The starting design is a 66-residue helical minibinder against a nonstructural protein from Microvirus.

Target sequence: MKVNIYSIRDELAELYGNLFLVNPKVAMRQFGLMQQEMEAADKKDRVIYLMGTFDAETGEIELVHPQAVFKLEREESND

Starting binder: SVDFRSREVRQSYRILRPLLEAWVEAAREEGLSAREAGREFLEEDGHLLTPLQLAVVRRVFEELAA

Backbone model:
Amino acid sequence: MKVNIYSIRDELAELYGNLFLVNPKVAMRQFGLMQQEMEAADKKDRVIYLMGTFDAETGEIELVHPQAVFKLEREESND
Amino acid sequence: SVDFRSREVRQSYRILRPLLEAWVEAAREEGLSAREAGREFLEEDGHLLTPLQLAVVRRVFEELAA
Repeated sequence: MKVNIYSIRDELAELYGNLFLVNPKVAMRQFGLMQQEMEAADKKDRVIYLMGTFDAETGEIELVHPQAVFKLEREESND
Repeated sequence: SVDFRSREVRQSYRILRPLLEAWVEAAREEGLSAREAGREFLEEDGHLLTPLQLAVVRRVFEELAA
């Protein structure tokens, strides 16, 4: 079974954060949950990138050129 | 209303469109139309998105359903 490797990049600092693994079938749900749970300050200028795949059966990692897949957004206040 | 001329909205659109295309393609393989795929996505996960993201998602699904 292969899972995807992601990282949240700070677009202002131009630095990638810690890698994390998500099954691609539930990736959108996971990103949405992260967006809801994160503090607003931690989402500023943050974009999730696909970094590669990890094969859980063989331990092999295949890296790809990082590709943006989800921009973390802060919700504006609504009355 | 969301302004699709803004840089933030256009960036969100560019990033999200490929993922939503893949969602629709997977749904079509299961026999759903693009319109049905969009409804299912919004019903299951739409509550996790901001208003800006929802506007982008709705626009993309409308375009894919055309």

The binder lies across a target helix and its neighboring strand. From the binder's first helix, Q11, I15 and L16 cover the target strand from A68 to K71, while L19 meets the target's M28. Its second helix runs along the target helix, with F41 on M28, E44 and D45 paired with R29, and H47 and L48 near Q36. The binder's following loop and third helix reach the target's Q35, F70, K71 and E73.

All structures and effects here come from a prediction model, so real binding may differ. Each mutant is compared with the parent sequence, meaning the best design up to that point.

## Mutant 1: position 50

The swap is T to Q at position 50, a binder loop residue resting against the target's E73. The mutant underperforms badly in silico and cannot be placed reliably on the target. This loop may need a short side chain: threonine can cap the start of a helix, a job that glutamine does poorly.

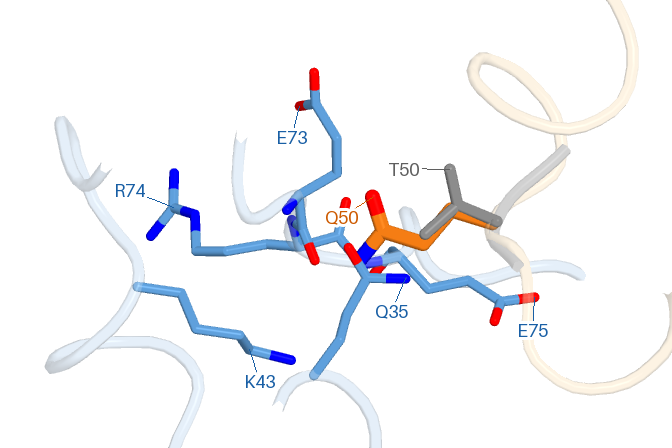
T to Q at position 50, overlaid on the parent's pose near target Q35, E73 and R74, with the old side chain gray, the new one orange and target residues blue. These views use one predicted model apiece and draw its polar contacts as dashes; a bond that most other predictions lack is treated as absent in the text.

## Mutant 2: position 19

L to D at position 19 changes a first-helix residue that touches the target's M28. Predicted affinity is far lower, and no dependable binding mode emerges. A charged carboxylate against methionine probably gives up water without gaining a polar partner.

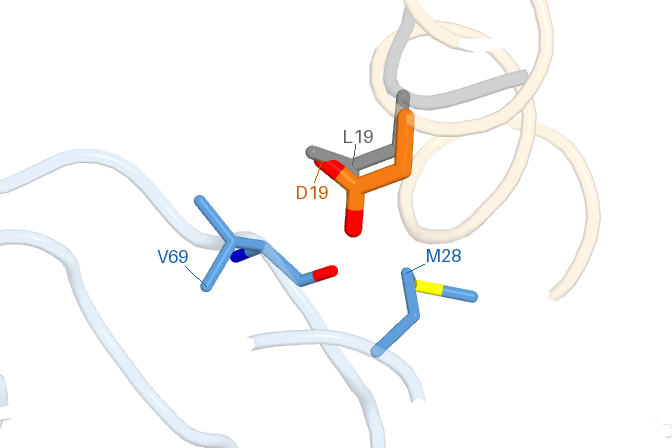
L to D at position 19, overlaid on the parent's pose beside target M28 and V69.

## Mutant 3: position 33

S to T at position 33 falls in a binder loop with no consistent target contact. The predicted effect is neutral. Threonine also stays clear of the target, so its extra methyl group presumably has little to influence.

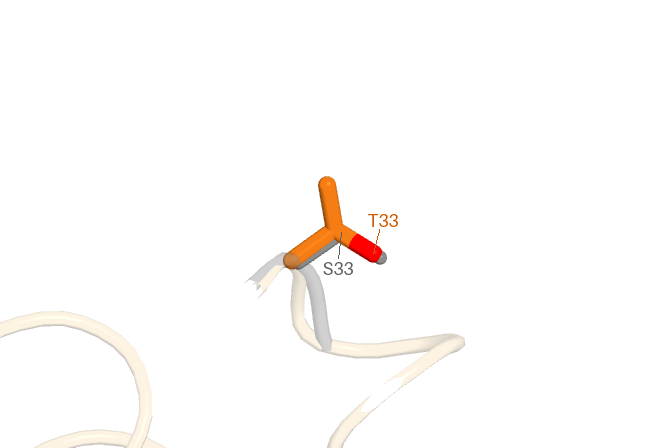
S to T at position 33, with the old binder overlaid on the new pose and no target residue close enough to draw.

## Mutant 4: position 53

Next is Q to L at position 53, in the third helix. The glutamine hydrogen-bonds to the target's Q35 and K71 backbone and leans on E73. The predicted effect is strongly negative, leaving the binder's placement uncertain. Leucine cannot make those bonds, which likely matter for tying the binder to both target helix and strand.

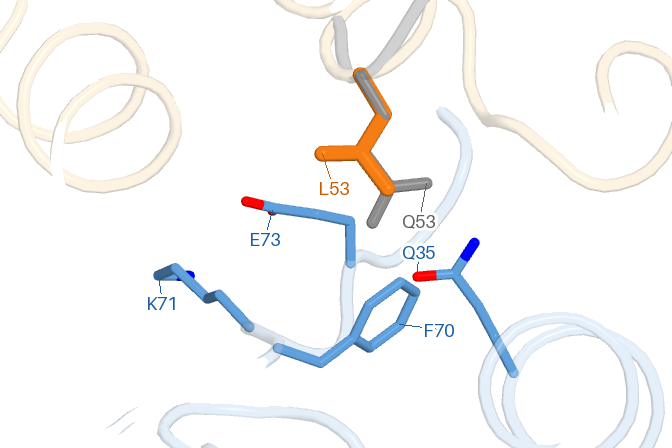
Q to L at position 53, overlaid on the parent's pose among target Q35, F70, K71 and E73.

## Mutant 5: position 48

L to D at position 48 replaces a second-helix leucine that nestles against the target's R29, G32, L33 and Q36, its backbone hydrogen-bonding to Q35. The mutant falls far below the parent in predicted affinity, with no trustworthy pose. Glycine leaves a hollow on the target helix that leucine seems shaped to fill, whereas aspartate is shorter and charged.

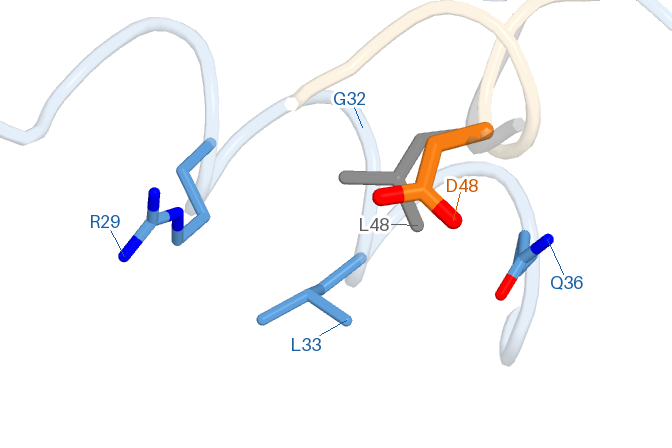
D in place of L at position 48, overlaid on the parent's pose against target R29, G32, L33 and Q36.

## Mutant 6: position 11

Q to V at position 11 shortens a first-helix side chain lying against the target's K71. In silico, mutant and parent perform about equally. Valine only grazes K71, which suggests that this contact contributes little.

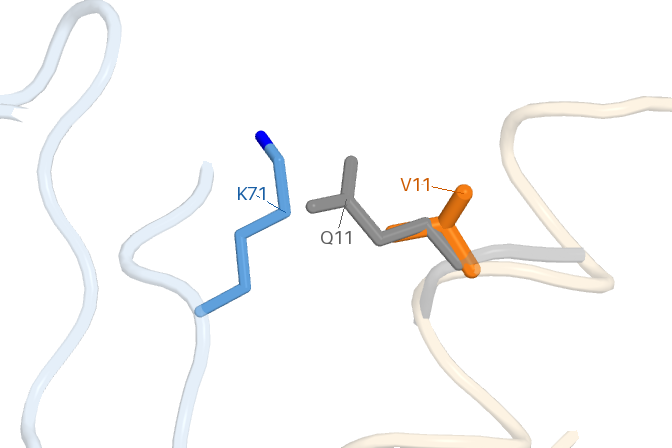
Q to V at position 11, next to target K71.

## Mutant 7: position 52

L to F at position 52 alters a third-helix residue that just brushes the target's E73. Predicted affinity drops sharply, and the model cannot settle on a complex. So faint a contact does not explain the loss, though the ring might crowd the binder's own packing.

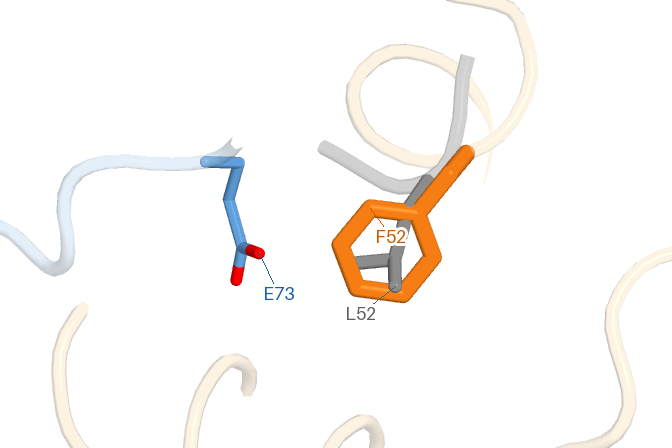
L to F at position 52, overlaid on the parent's pose near target E73.

## Mutant 8: position 45

The swap is D to Y at position 45, where the second-helix aspartate sits against the target's R29 and forms a salt bridge with it. The mutant underperforms by a wide margin in silico, without a reliable pose. The arginine probably needs a compact, precisely placed acid here, and tyrosine is bulky and uncharged.

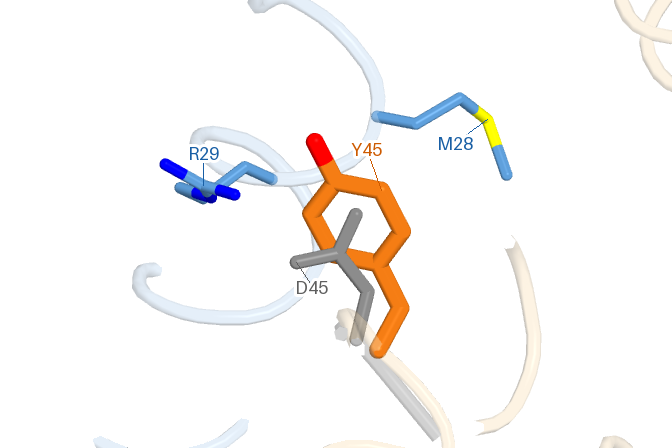
D to Y at position 45, overlaid on the parent's pose beside target M28 and R29.

## Mutant 9: position 53

Q to K at position 53 replaces the amide that bonds to the target's Q35 and K71 backbone, beside E73. Predicted affinity is much lower, and the docking becomes uncertain. Lysine could in principle pair with E73, but it is longer and only donates hydrogen bonds, so it probably cannot reproduce glutamine's links.

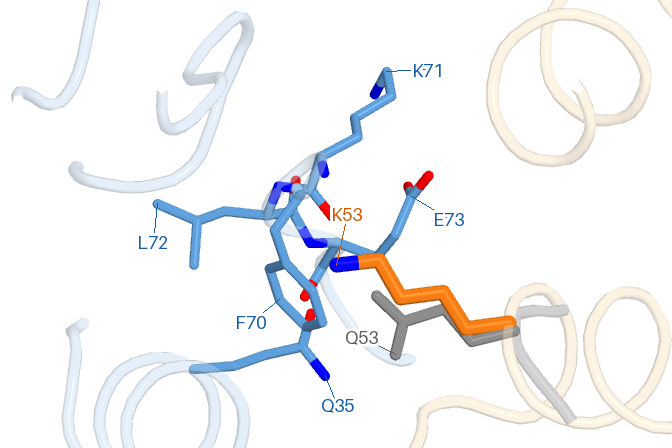
Q to K at position 53, overlaid on the parent's pose near target Q35, K71 and E73.

## Mutant 10: position 50

T to E at position 50 puts an acid where the loop threonine touches the target's E73. The predicted effect is large and negative, with no convincing complex. Repulsion from E73 may contribute, but neutral glutamine fares badly too, so losing threonine's compact shape or helix cap is the likelier shared cause.

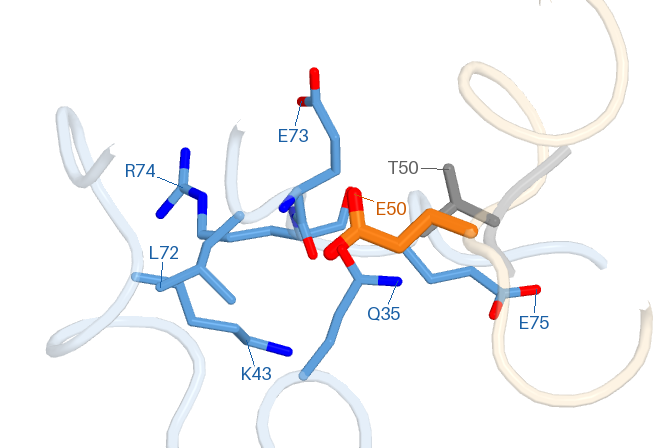
T to E at position 50, overlaid on the parent's pose near target K43, E73, R74 and E75.

## Mutant 11: position 48

L to M at position 48 keeps a hydrophobic side chain where leucine covers the target's G32, between R29, L33 and Q36. The mutant heavily underperforms the parent in silico and finds no secure placement. Hydrophobicity alone appears insufficient, perhaps because flexible, unbranched methionine fills the hollow less snugly.

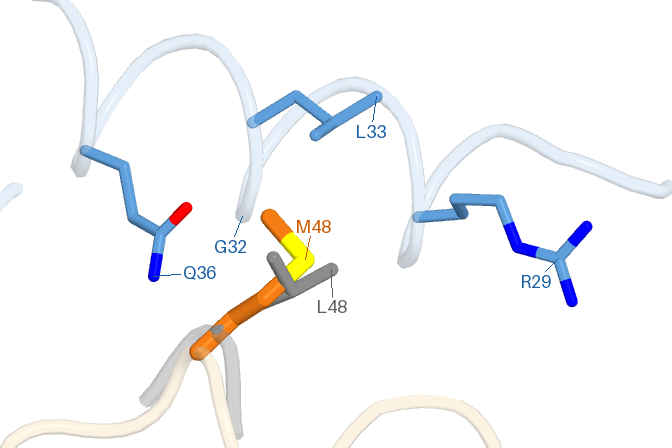
L to M at position 48, overlaid on the parent's pose against target R29, G32, L33 and Q36.

## Mutant 12: position 45

D to E at position 45 lengthens the acid paired with the target's R29 by one methylene. Predicted affinity falls steeply, and the binding mode is unresolved. The charge is unchanged, so this result and the tyrosine one together suggest that aspartate's exact size and reach matter.

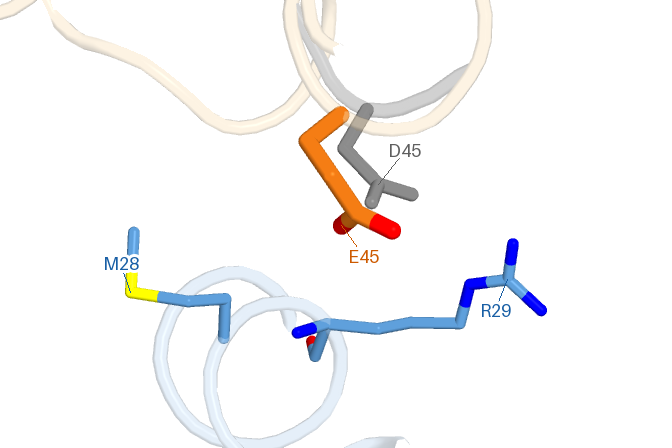
D to E at position 45, overlaid on the parent's pose beside target M28 and R29.

## Mutant 13: position 48

L to H at position 48 brings a polar ring to leucine's spot against the target's R29, G32, L33 and Q36. The predicted effect is severely negative, and the resulting pose is doubtful. Taken with aspartate and methionine, this implies that the site needs both leucine's nonpolar character and its branched shape.

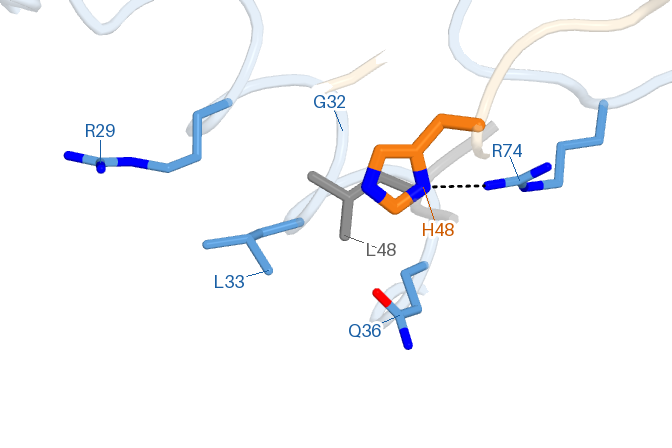
L to H at position 48, among target R29, G32, L33, Q36 and R74.

## Mutant 14: position 12

S to K at position 12 changes a first-helix serine that scarcely reaches the target's E73. The mutant outperforms the parent in silico and becomes the new parent sequence.

K12 forms a salt bridge with E73, its length and positive charge plausibly spanning a gap that serine cannot. The rest of the interface shifts as well. The binder's L16 and L20 now touch the target's M28, and its W23 meets R29, while Q11 leaves the target's K71 and L48 leaves R29. The gain may reflect this repositioning as well as the charge pair.

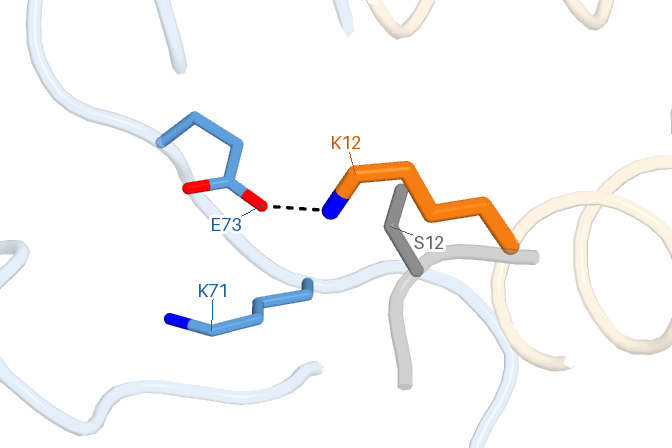
S to K at position 12, beside target K71 and E73.

## Mutant 15: position 53

On the K12 parent, Q to H at position 53 exchanges the glutamine that bonds to the target's Q35 and K71 backbone and touches E73. Predicted affinity is far below the parent's, and no pose is credible. Histidine can donate and accept hydrogen bonds, but its rigid ring presents them differently. As with leucine and lysine, the likely problem is the loss of glutamine's particular geometry.

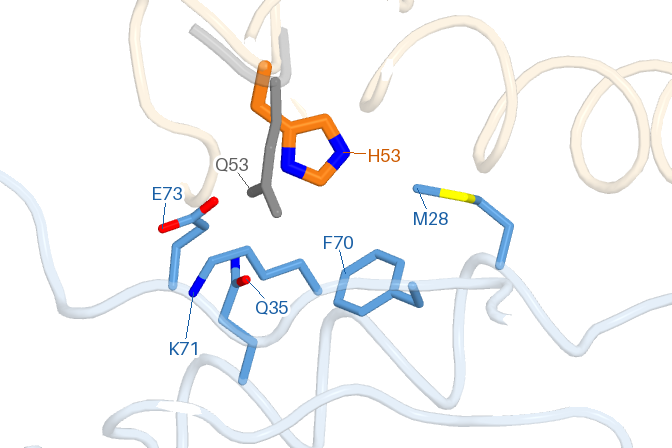
Q to H at position 53, overlaid on the parent's pose near target Q35, F70, K71 and E73.

## Mutant 16: position 49

L to Y at position 49 enlarges a loop residue that, in the current parent, rests on the target's M28. The predicted effect is positive, and Y49 joins K12 in the parent sequence.

The tyrosine lies against the target's M28, G32 and F70 and hydrogen-bonds to the M28 backbone. It probably suits this groove between helix and strand because the ring covers nonpolar surface while the hydroxyl finds a polar partner.

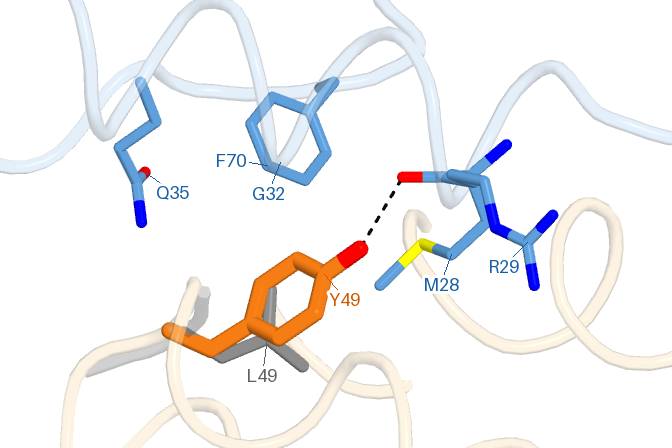
L to Y at position 49, among target M28, R29, G32, Q35 and F70.

## Mutant 17: position 15

I to F at position 15 changes a first-helix residue whose contact in this parent is the target's V69. Predicted affinity is higher, and the swap is kept.

F15 spreads across the target's A68, V69 and F70, and the binder's K12 now lies against E73 as well as pairing with its charge. The broad ring likely covers this nonpolar stretch of strand more fully than isoleucine does.

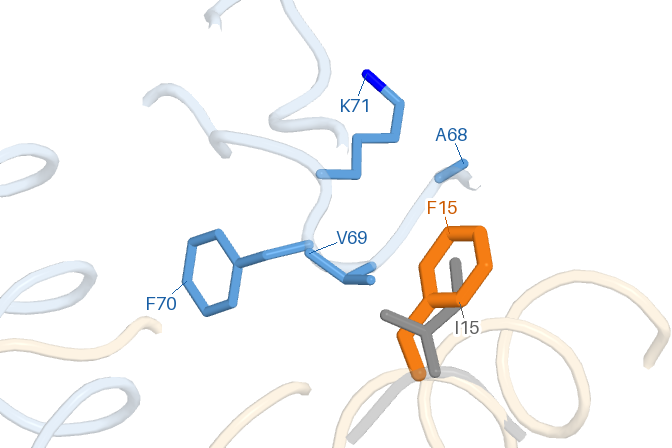
I to F at position 15, against target A68, V69, F70 and K71.

## The best design

The best design carries S to K at position 12, L to Y at position 49 and I to F at position 15. It far outperforms the starting design in silico, and its interface is predicted with confidence.

Final binder: SVDFRSREVRQKYRFLRPLLEAWVEAAREEGLSAREAGREFLEEDGHLYTPLQLAVVRRVFEELAA

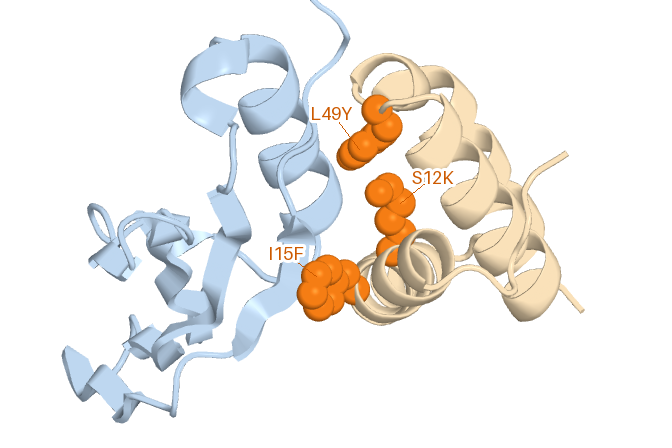
The final complex, with the target pale blue, the binder pale orange and the side chains that differ from the start as orange spheres.

## What this target wants from a binder

The predictions favor broad nonpolar cover of the target's M28, F70 and their surroundings. The binder's L16, L19, L20 and F41 gather around M28, with L19 also reaching F31. Aromatic rings suit position 15, over the strand, and position 49, where tyrosine adds a hydrogen bond to the target backbone. Leucine is preferred at position 48, over the target's G32.

Around this patch, the model favors well-placed polar partners: lysine at position 12 for the target's E73, aspartate at 45 for R29 and glutamine at 53 for Q35. The binder's E44 also pairs with the target's R29, and its E29 with K25, though neither is tested by a swap.

The predictions argue against acids at binder positions 19 and 48, longer side chains at 50 and phenylalanine at 52. Even similar replacements fare poorly at 45, 48 and 53, whereas the modest swaps at 11 and 33 make little computed difference.